Designing a minibinder against a Flavobacteriales OstA-like protein

The surface this binder covers is a stretch of strands and loops near the C-terminal end of its target, an OstA-like protein from Flavobacteriales, where hydrophobic side chains lie among charged ones. All structures and outcomes here are computed predictions, untested by experiment.

Target sequence: MKNLKLLSTFLLVLCSHLIFSQQKSNDDTLNFKGDNSKRNLKEKITVFTGNVSLSSKSISFENAEKVIVDEKANEVKIYKPQNFKIIHVEGLSKTGKNPEDVIIYNTKTKIVSI

Starting 73-residue binder: MEDFKELAERFKRELKTYFKSKGMKVNFVLKLAPPDPNDDTEYAYLSGEFKNKGTPRRAFLRFDRKAMERFLQ

Computed backbone of the complex, before any changes:
């Protein structure tokens, strides 16, 4: 009885993963490359440092000094990127007098702020 | 509805004015995408450099009508 329940539960989880994978929405998955990363699980913040790069459907860049991913704010802060490209975004916004050489990408709205 | 070329030229001017107000020197070249039989969306490209304190950074930016209009509002 217990073994049949465990097997059934395991199969349901596998099926859920397969169905979810096939029905994947067109979310732009961001896979950063960098020399180091550090994640704060409590605050849901990831900091990438050292020659940070990204290639995505929306934006791309090379050799950024630092990238801060704030999952709670849906923001990616990109510090001093090279060869910054806008490929497909919903808009461009103004940051005003915010720090120089930082670009903010909102992953929910798909708006780039510079 | 504003002509796409005129919109893109206005967007380039306003973006340049915005960067200048931040103390940045910009040198963008505007090009319009050639027609694509598989995609009737019109695109404008801004490419070039912007620099602050003499450290130039390259950018290649592509915009459709909606993105440019959102900036200009």
């Amino acid at each position: 009885m217990k073994n049949l329940k465990l097997l059934s539960t395991f199969l349901l989880v596998l099926c859920s993963h397969l169905i979810f994978s096939q029905q994947k929405s067109n979310d732009d998955t961001l896979n950063f490359k960098g020399d180091n990363s550090k994640r704060n699980l409590k605050e849901k913040i990831t900091v990438f440092t050292g020659n940070v790069s990204l290639s995505s459907k929306s934006i791309s860049f090379e050799n950024a000094e630092k990238v801060i991913v704030d999952e709670k704010a849906n923001e990616v802060k990109i510090y001093k990127p090279q060869n910054f490209k806008i490929i497909h975004v919903e808009g461009l916004s103004k940051t005003g007098k915010n720090p120089e050489d930082v670009i903010i990408y909102n992953t929910k709205t798909k708006i780039v702020s510079i | 509805m504003e002509d796409f070329k005129e919109l893109a030229e206005r967007f380039k001017r306003e973006l340049k004015t915005y960067f200048k107000s931040k103390g940045m020197k910009v040198n963008f070249v505007l090009k319009l995408a050639p027609p694509d039989p598989n995609d009737d969306t019109e695109y404008a490209y801004l490419s070039g450099e912007f620099k602050n304190k003499g450290t130039p950074r390259r950018a290649f930016l592509r915009f459709d009508r909606k993105a440019m209009e959102r900036f200009l509002q």

The binder's third strand pairs with the target's backbone at Phe84 and Ile86, while its two helices meet the target around Leu92 and Ile114. Each round is compared with the parent sequence, the best design so far.

Q: Does R62K/A67V improve complementarity with the target?

A: Yes, predicted binding improves. In the binder's second helix, Ala67 only grazed the target, whereas valine fits against its Val89, Glu90 and Gly91. On the third strand, Lys62 keeps the backbone pairing and trades a hydrogen bond to the target's Ile87 for packing. Either mutation could be responsible, and both carry forward.

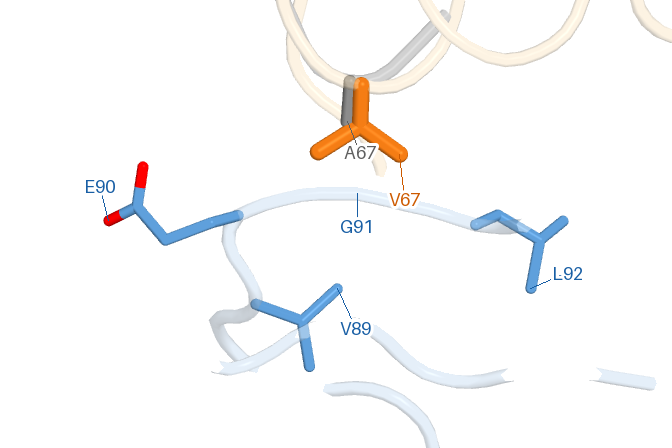
A67V beside the target's Val89, Glu90, Gly91 and Leu92, with the old side chain gray, the new one orange and target residues blue. Throughout, dashed lines are the polar contacts of just the one model drawn; the discussion ignores those that don't recur across predictions.

Q: Might the Y18R/R57M variant be expected to bind more poorly?

A: Yes, far poorer binding is expected, with no reliable pose. Tyr18, in the first helix, packed against the target's Lys94 and Ile114 and hydrogen-bonded to nearby backbone. Arg57, on the third strand, formed a salt bridge with the target's Asp101. Methionine cannot make that bridge, and arginine may be repelled by the target's Lys94. Neither is kept.

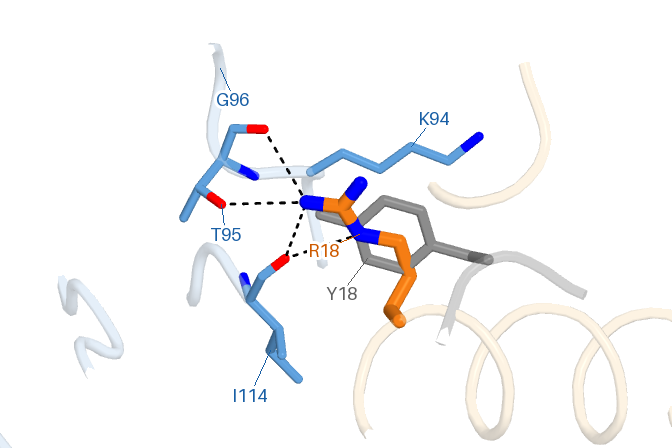
Y18R with the target's Lys94, Thr95, Gly96 and Ile114.

Q: Is the L61V/F71Y variant a stronger binder?

A: No, it is predicted to be much weaker, and its placement is uncertain. The strand's Leu61 rested on the target's Ile86, and the second helix's Phe71 on its Leu92 and Lys94. Valine shortens one hydrophobic contact and tyrosine adds a hydroxyl to the other, so either may be at fault. The parent sequence stands.

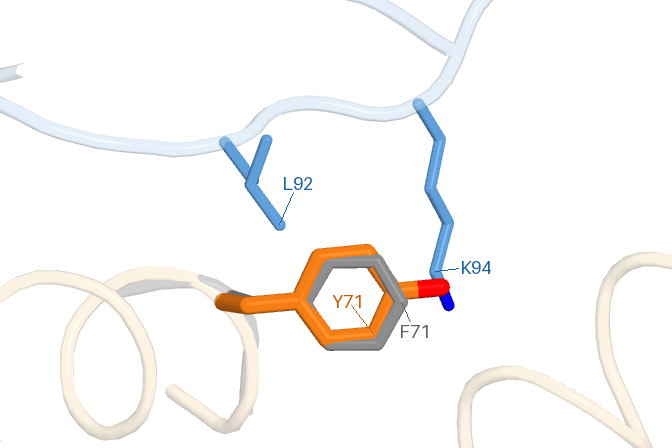
F71Y with the target's Leu92 and Lys94.

Q: Can you tell me whether R70H affects binding?

A: It seems to: modelled binding improves. Arg70, in the second helix, hydrogen-bonded to the backbone of the target's Glu90. Histidine bonds to the Leu92 backbone instead and packs against the target's Gly91 and Ile111. A compact ring probably suits the flat surface glycine offers. His70 is retained.

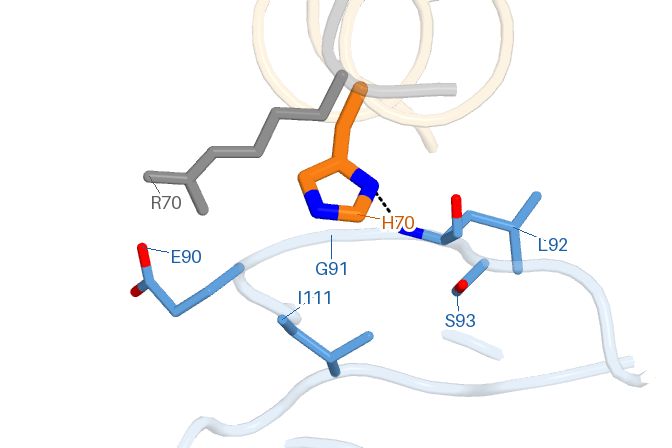
R70H with the target's Glu90 through Ser93 and Ile111.

Q: What does F19L/A59T do to binding?

A: It leaves predicted binding about unchanged. In the first helix, leucine only brushes the target's Ile114, where Phe19 packed. On the strand, Thr59 hardly reaches the target's Phe84, just like alanine. The phenylalanine contact appears dispensable here, but neither mutation is adopted.

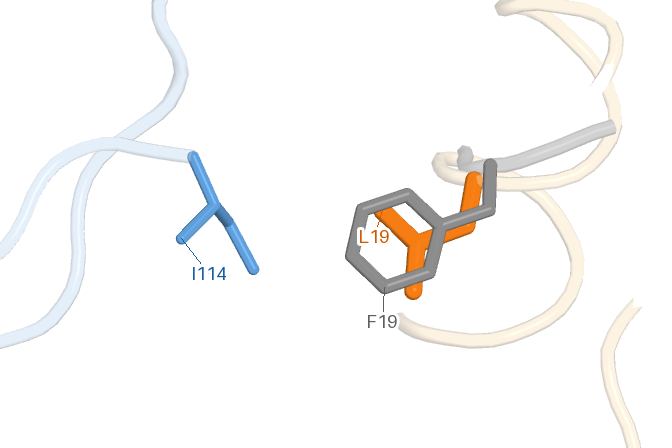
F19L with the target's Ile114.

Q: Does F63Y/F71L improve complementarity at the interface?

A: No, computed binding worsens sharply, and no dependable pose emerges. The binder's Phe63 and Phe71 both covered the target's Leu92, with Phe63 also meeting Ile86. A hydroxyl in that greasy patch, or the loss of a broad ring, could explain it. Both phenylalanines stay.

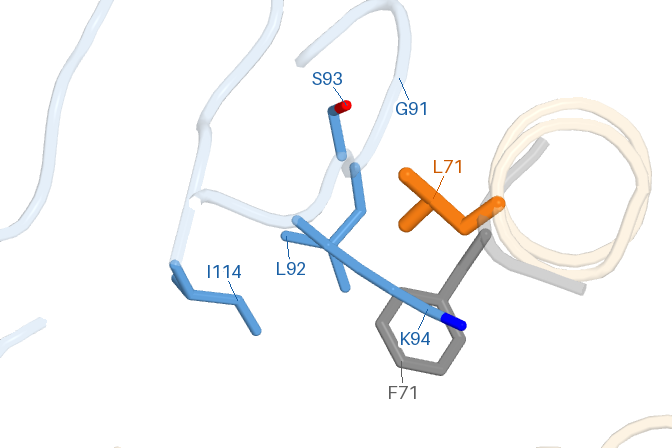
F71L, laid onto the parent's pose, with the target's Gly91 through Lys94 and Ile114.

Q: Might the A59Y variant be expected to bind more poorly?

A: No; predicted binding is similar. Tyrosine extends from the strand to the target's Phe84 and Ile103, making contacts that alanine could not. Added contact evidently need not bring a gain, and the parent sequence is unchanged.

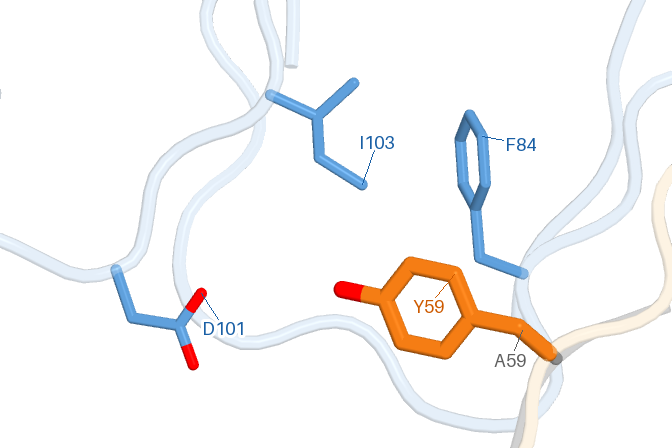
A59Y with the target's Phe84, Asp101 and Ile103.

Q: Is the Y18T variant a stronger binder?

A: No, it is expected to bind about as well. Threonine loses Tyr18's hydrogen bonds and scarcely meets the target's Lys94, but a new salt bridge from the binder's Glu14 to that lysine may compensate. The Y18R/R57M setback therefore probably involved more than losing tyrosine. Tyr18 stays.

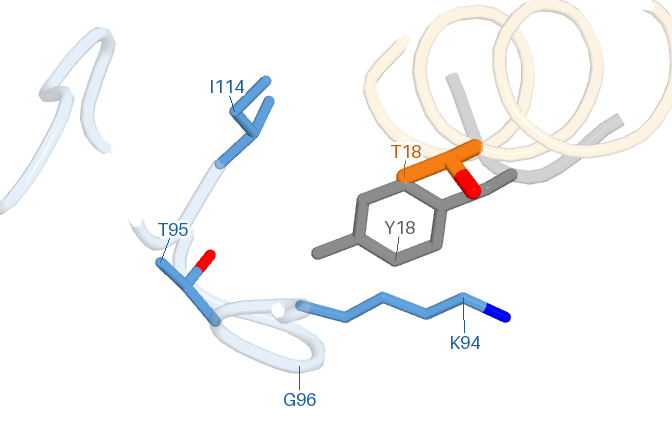
Y18T with the target's Lys94, Thr95, Gly96 and Ile114.

Q: Can you tell me whether A59Y/L61F affects binding?

A: It seems to: predicted binding improves. Leu61 packed only on the target's Ile86, whereas phenylalanine spans its Phe84, Ile86 and Ile114. Tyr59 also meets the target's Phe84. Since A59Y alone made little difference, the larger ring at 61 is the likely source, perhaps helped by its neighbor. Both enter the parent sequence.

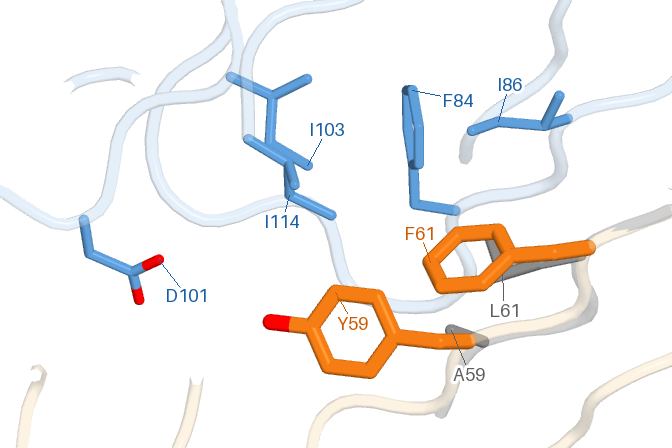
L61F and A59Y with the target's Phe84, Ile86, Asp101, Ile103 and Ile114.

Q: What does Y59L do to binding?

A: It leaves modelled binding much the same. Leucine gives up most of tyrosine's contact with the target's Phe84, while the binder's Asn52 gains a hydrogen bond to the target's Asp101. Position 59 again looks tolerant, and Tyr59 remains.

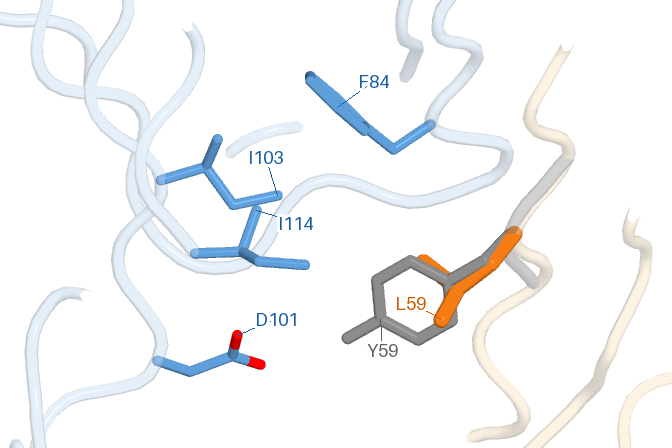
Y59L with the target's Phe84, Asp101, Ile103 and Ile114.

Q: Does V67T/F71L improve complementarity with the target?

A: No, predicted binding is far worse, with no trustworthy pose. Threonine puts a hydroxyl where Val67 packed against the target's Val89 through Gly91, and leucine removes the ring lying on its Leu92 and Lys94. F71L has now appeared in two large setbacks, though never alone. The pair is dropped.

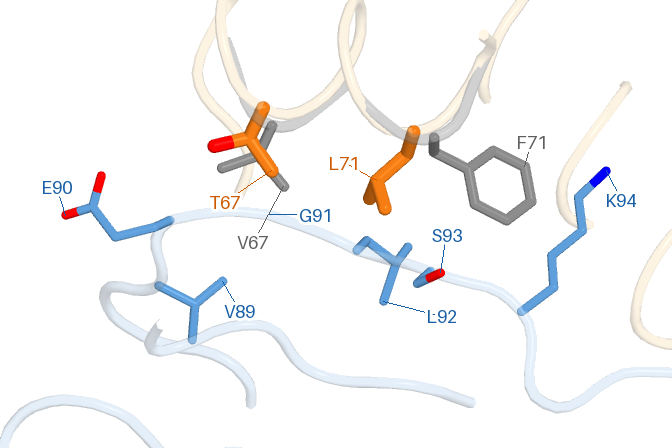
V67T and F71L, laid onto the parent's pose, with the target's Val89 through Lys94.

Q: Might the F63Y/H70L variant be expected to bind more poorly?

A: Yes, much poorer binding is expected, and the model cannot place it reliably. Leucine cannot reproduce His70's hydrogen bond to the target's Leu92 backbone, and Tyr63 again brings a polar group toward the target's Ile86 and Leu92. Either could be costly, and neither is kept.

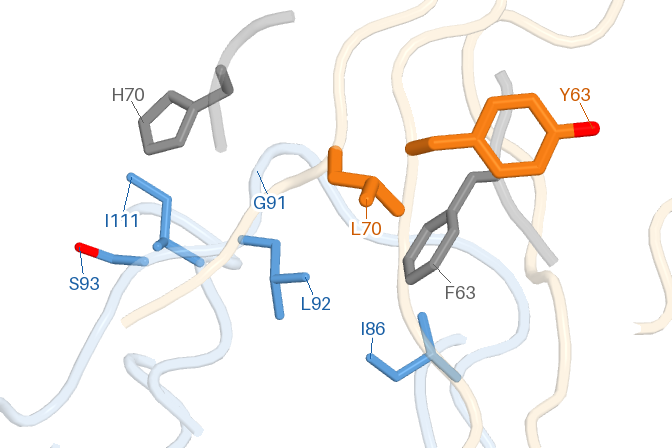
H70L and F63Y, laid onto the parent's pose, with the target's Ile86, Gly91, Leu92, Ser93 and Ile111.

Q: Is the M24K variant a stronger binder?

A: Yes, it is predicted to be stronger. Met24, in a binder loop, had no lasting contact with the target. Lysine forms a salt bridge with the target's Asp101, already a partner of the binder's Arg57, and this charge pairing plausibly explains the gain. Lys24 carries forward.

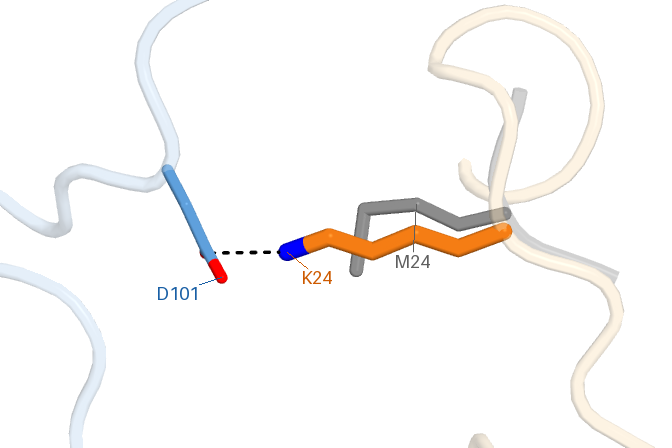
M24K with the target's Asp101.

Q: Can you tell me whether R58E/K66R affects binding?

A: It seems to: computed binding weakens greatly. In the second helix, Lys66 packed against the target's Glu90 and formed a salt bridge, whereas arginine hardly touches it despite having the same charge. Glu58 reverses a charge on the strand, and its backbone pairing shifts from the target's Gln82 to Asn83. Either may contribute, and both are discarded.

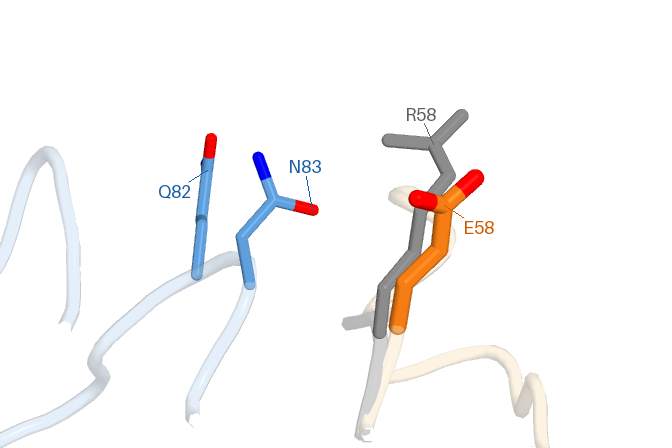
R58E with the target's Gln82 and Asn83.

Q: What does R58K/Y59I do to binding?

A: It impairs predicted binding. Lys58 keeps the positive charge but also shifts its pairing to the target's Asn83, while Ile59, like tyrosine in this parent, only skims the target's Phe84. The binder's Phe61 loses contact with that residue, and its Phe63 leaves the target's Ile86 and Leu92, suggesting a less well seated strand. The parent sequence stands.

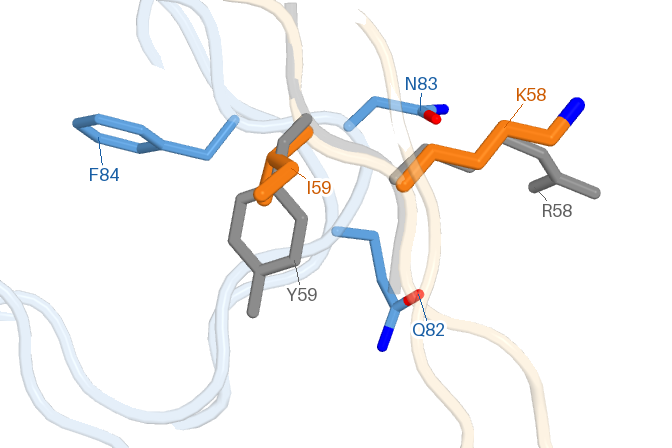
R58K and Y59I with the target's Gln82, Asn83 and Phe84.

Q: Does K24I/F71Q improve complementarity at the interface?

A: No, modelled binding worsens. Isoleucine forfeits Lys24's salt bridge to the target's Asp101. Gln71 still packs on the target's Leu92 and hydrogen-bonds to its backbone, but the binder's Phe11 loses that leucine and its Tyr18 shifts. The lost bridge, the lost ring or both may be responsible. Neither mutation is kept.

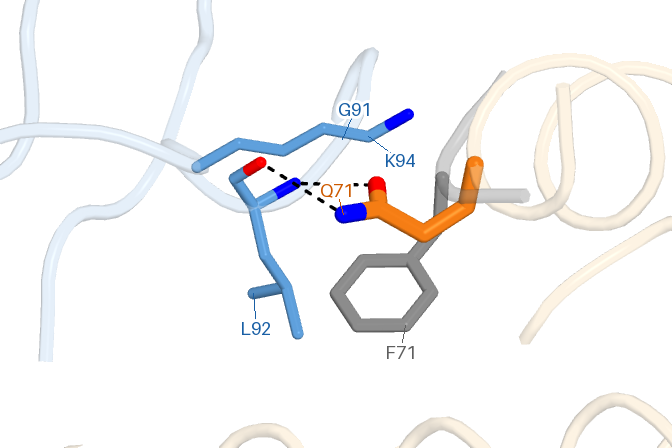
F71Q, with the old binder laid onto the new pose, beside the target's Gly91, Leu92 and Lys94.

The best design carries M24K/A59Y/L61F/R62K/A67V/R70H. It is predicted to bind far better than the starting binder, with a confidently modelled interface.

Final sequence: MEDFKELAERFKRELKTYFKSKGKKVNFVLKLAPPDPNDDTEYAYLSGEFKNKGTPRRYFFKFDRKVMEHFLQ

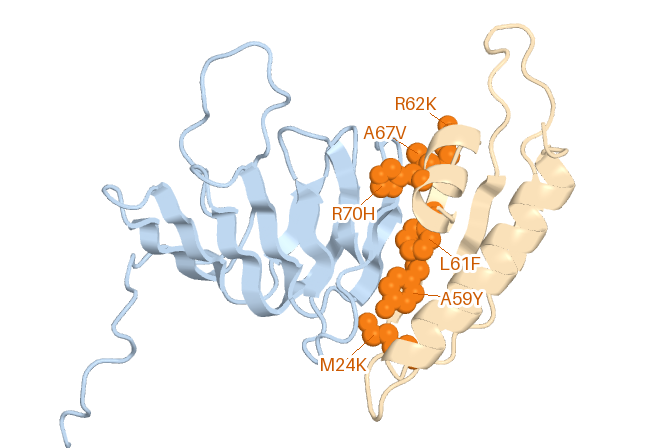
The final complex, with the target pale blue, the binder pale orange and side chains that differ from the start as orange spheres.

Q: What does this target want from a binder?

A: The predictions favor a strand paired with the target's Phe84 and Ile86, with phenylalanines at binder positions 61, 63 and 71 covering the target's Ile86, Leu92 and Ile114. They favor a small hydrophobic residue such as valine at 67 and histidine at 70, both against the target's Gly91. Positive charge suits the target's acidic residues, with the binder's Lys24 and Arg57 meeting Asp101 and its Lys66 meeting Glu90.

Binder positions 18, 19 and 59 accept some substitutions with little predicted change. The results argue against adding hydroxyls at 63, 67 or 71, shrinking 61 or 71, and replacing Arg57, Arg58 or Lys66, although these cautions all come from paired mutations whose separate effects are unknown.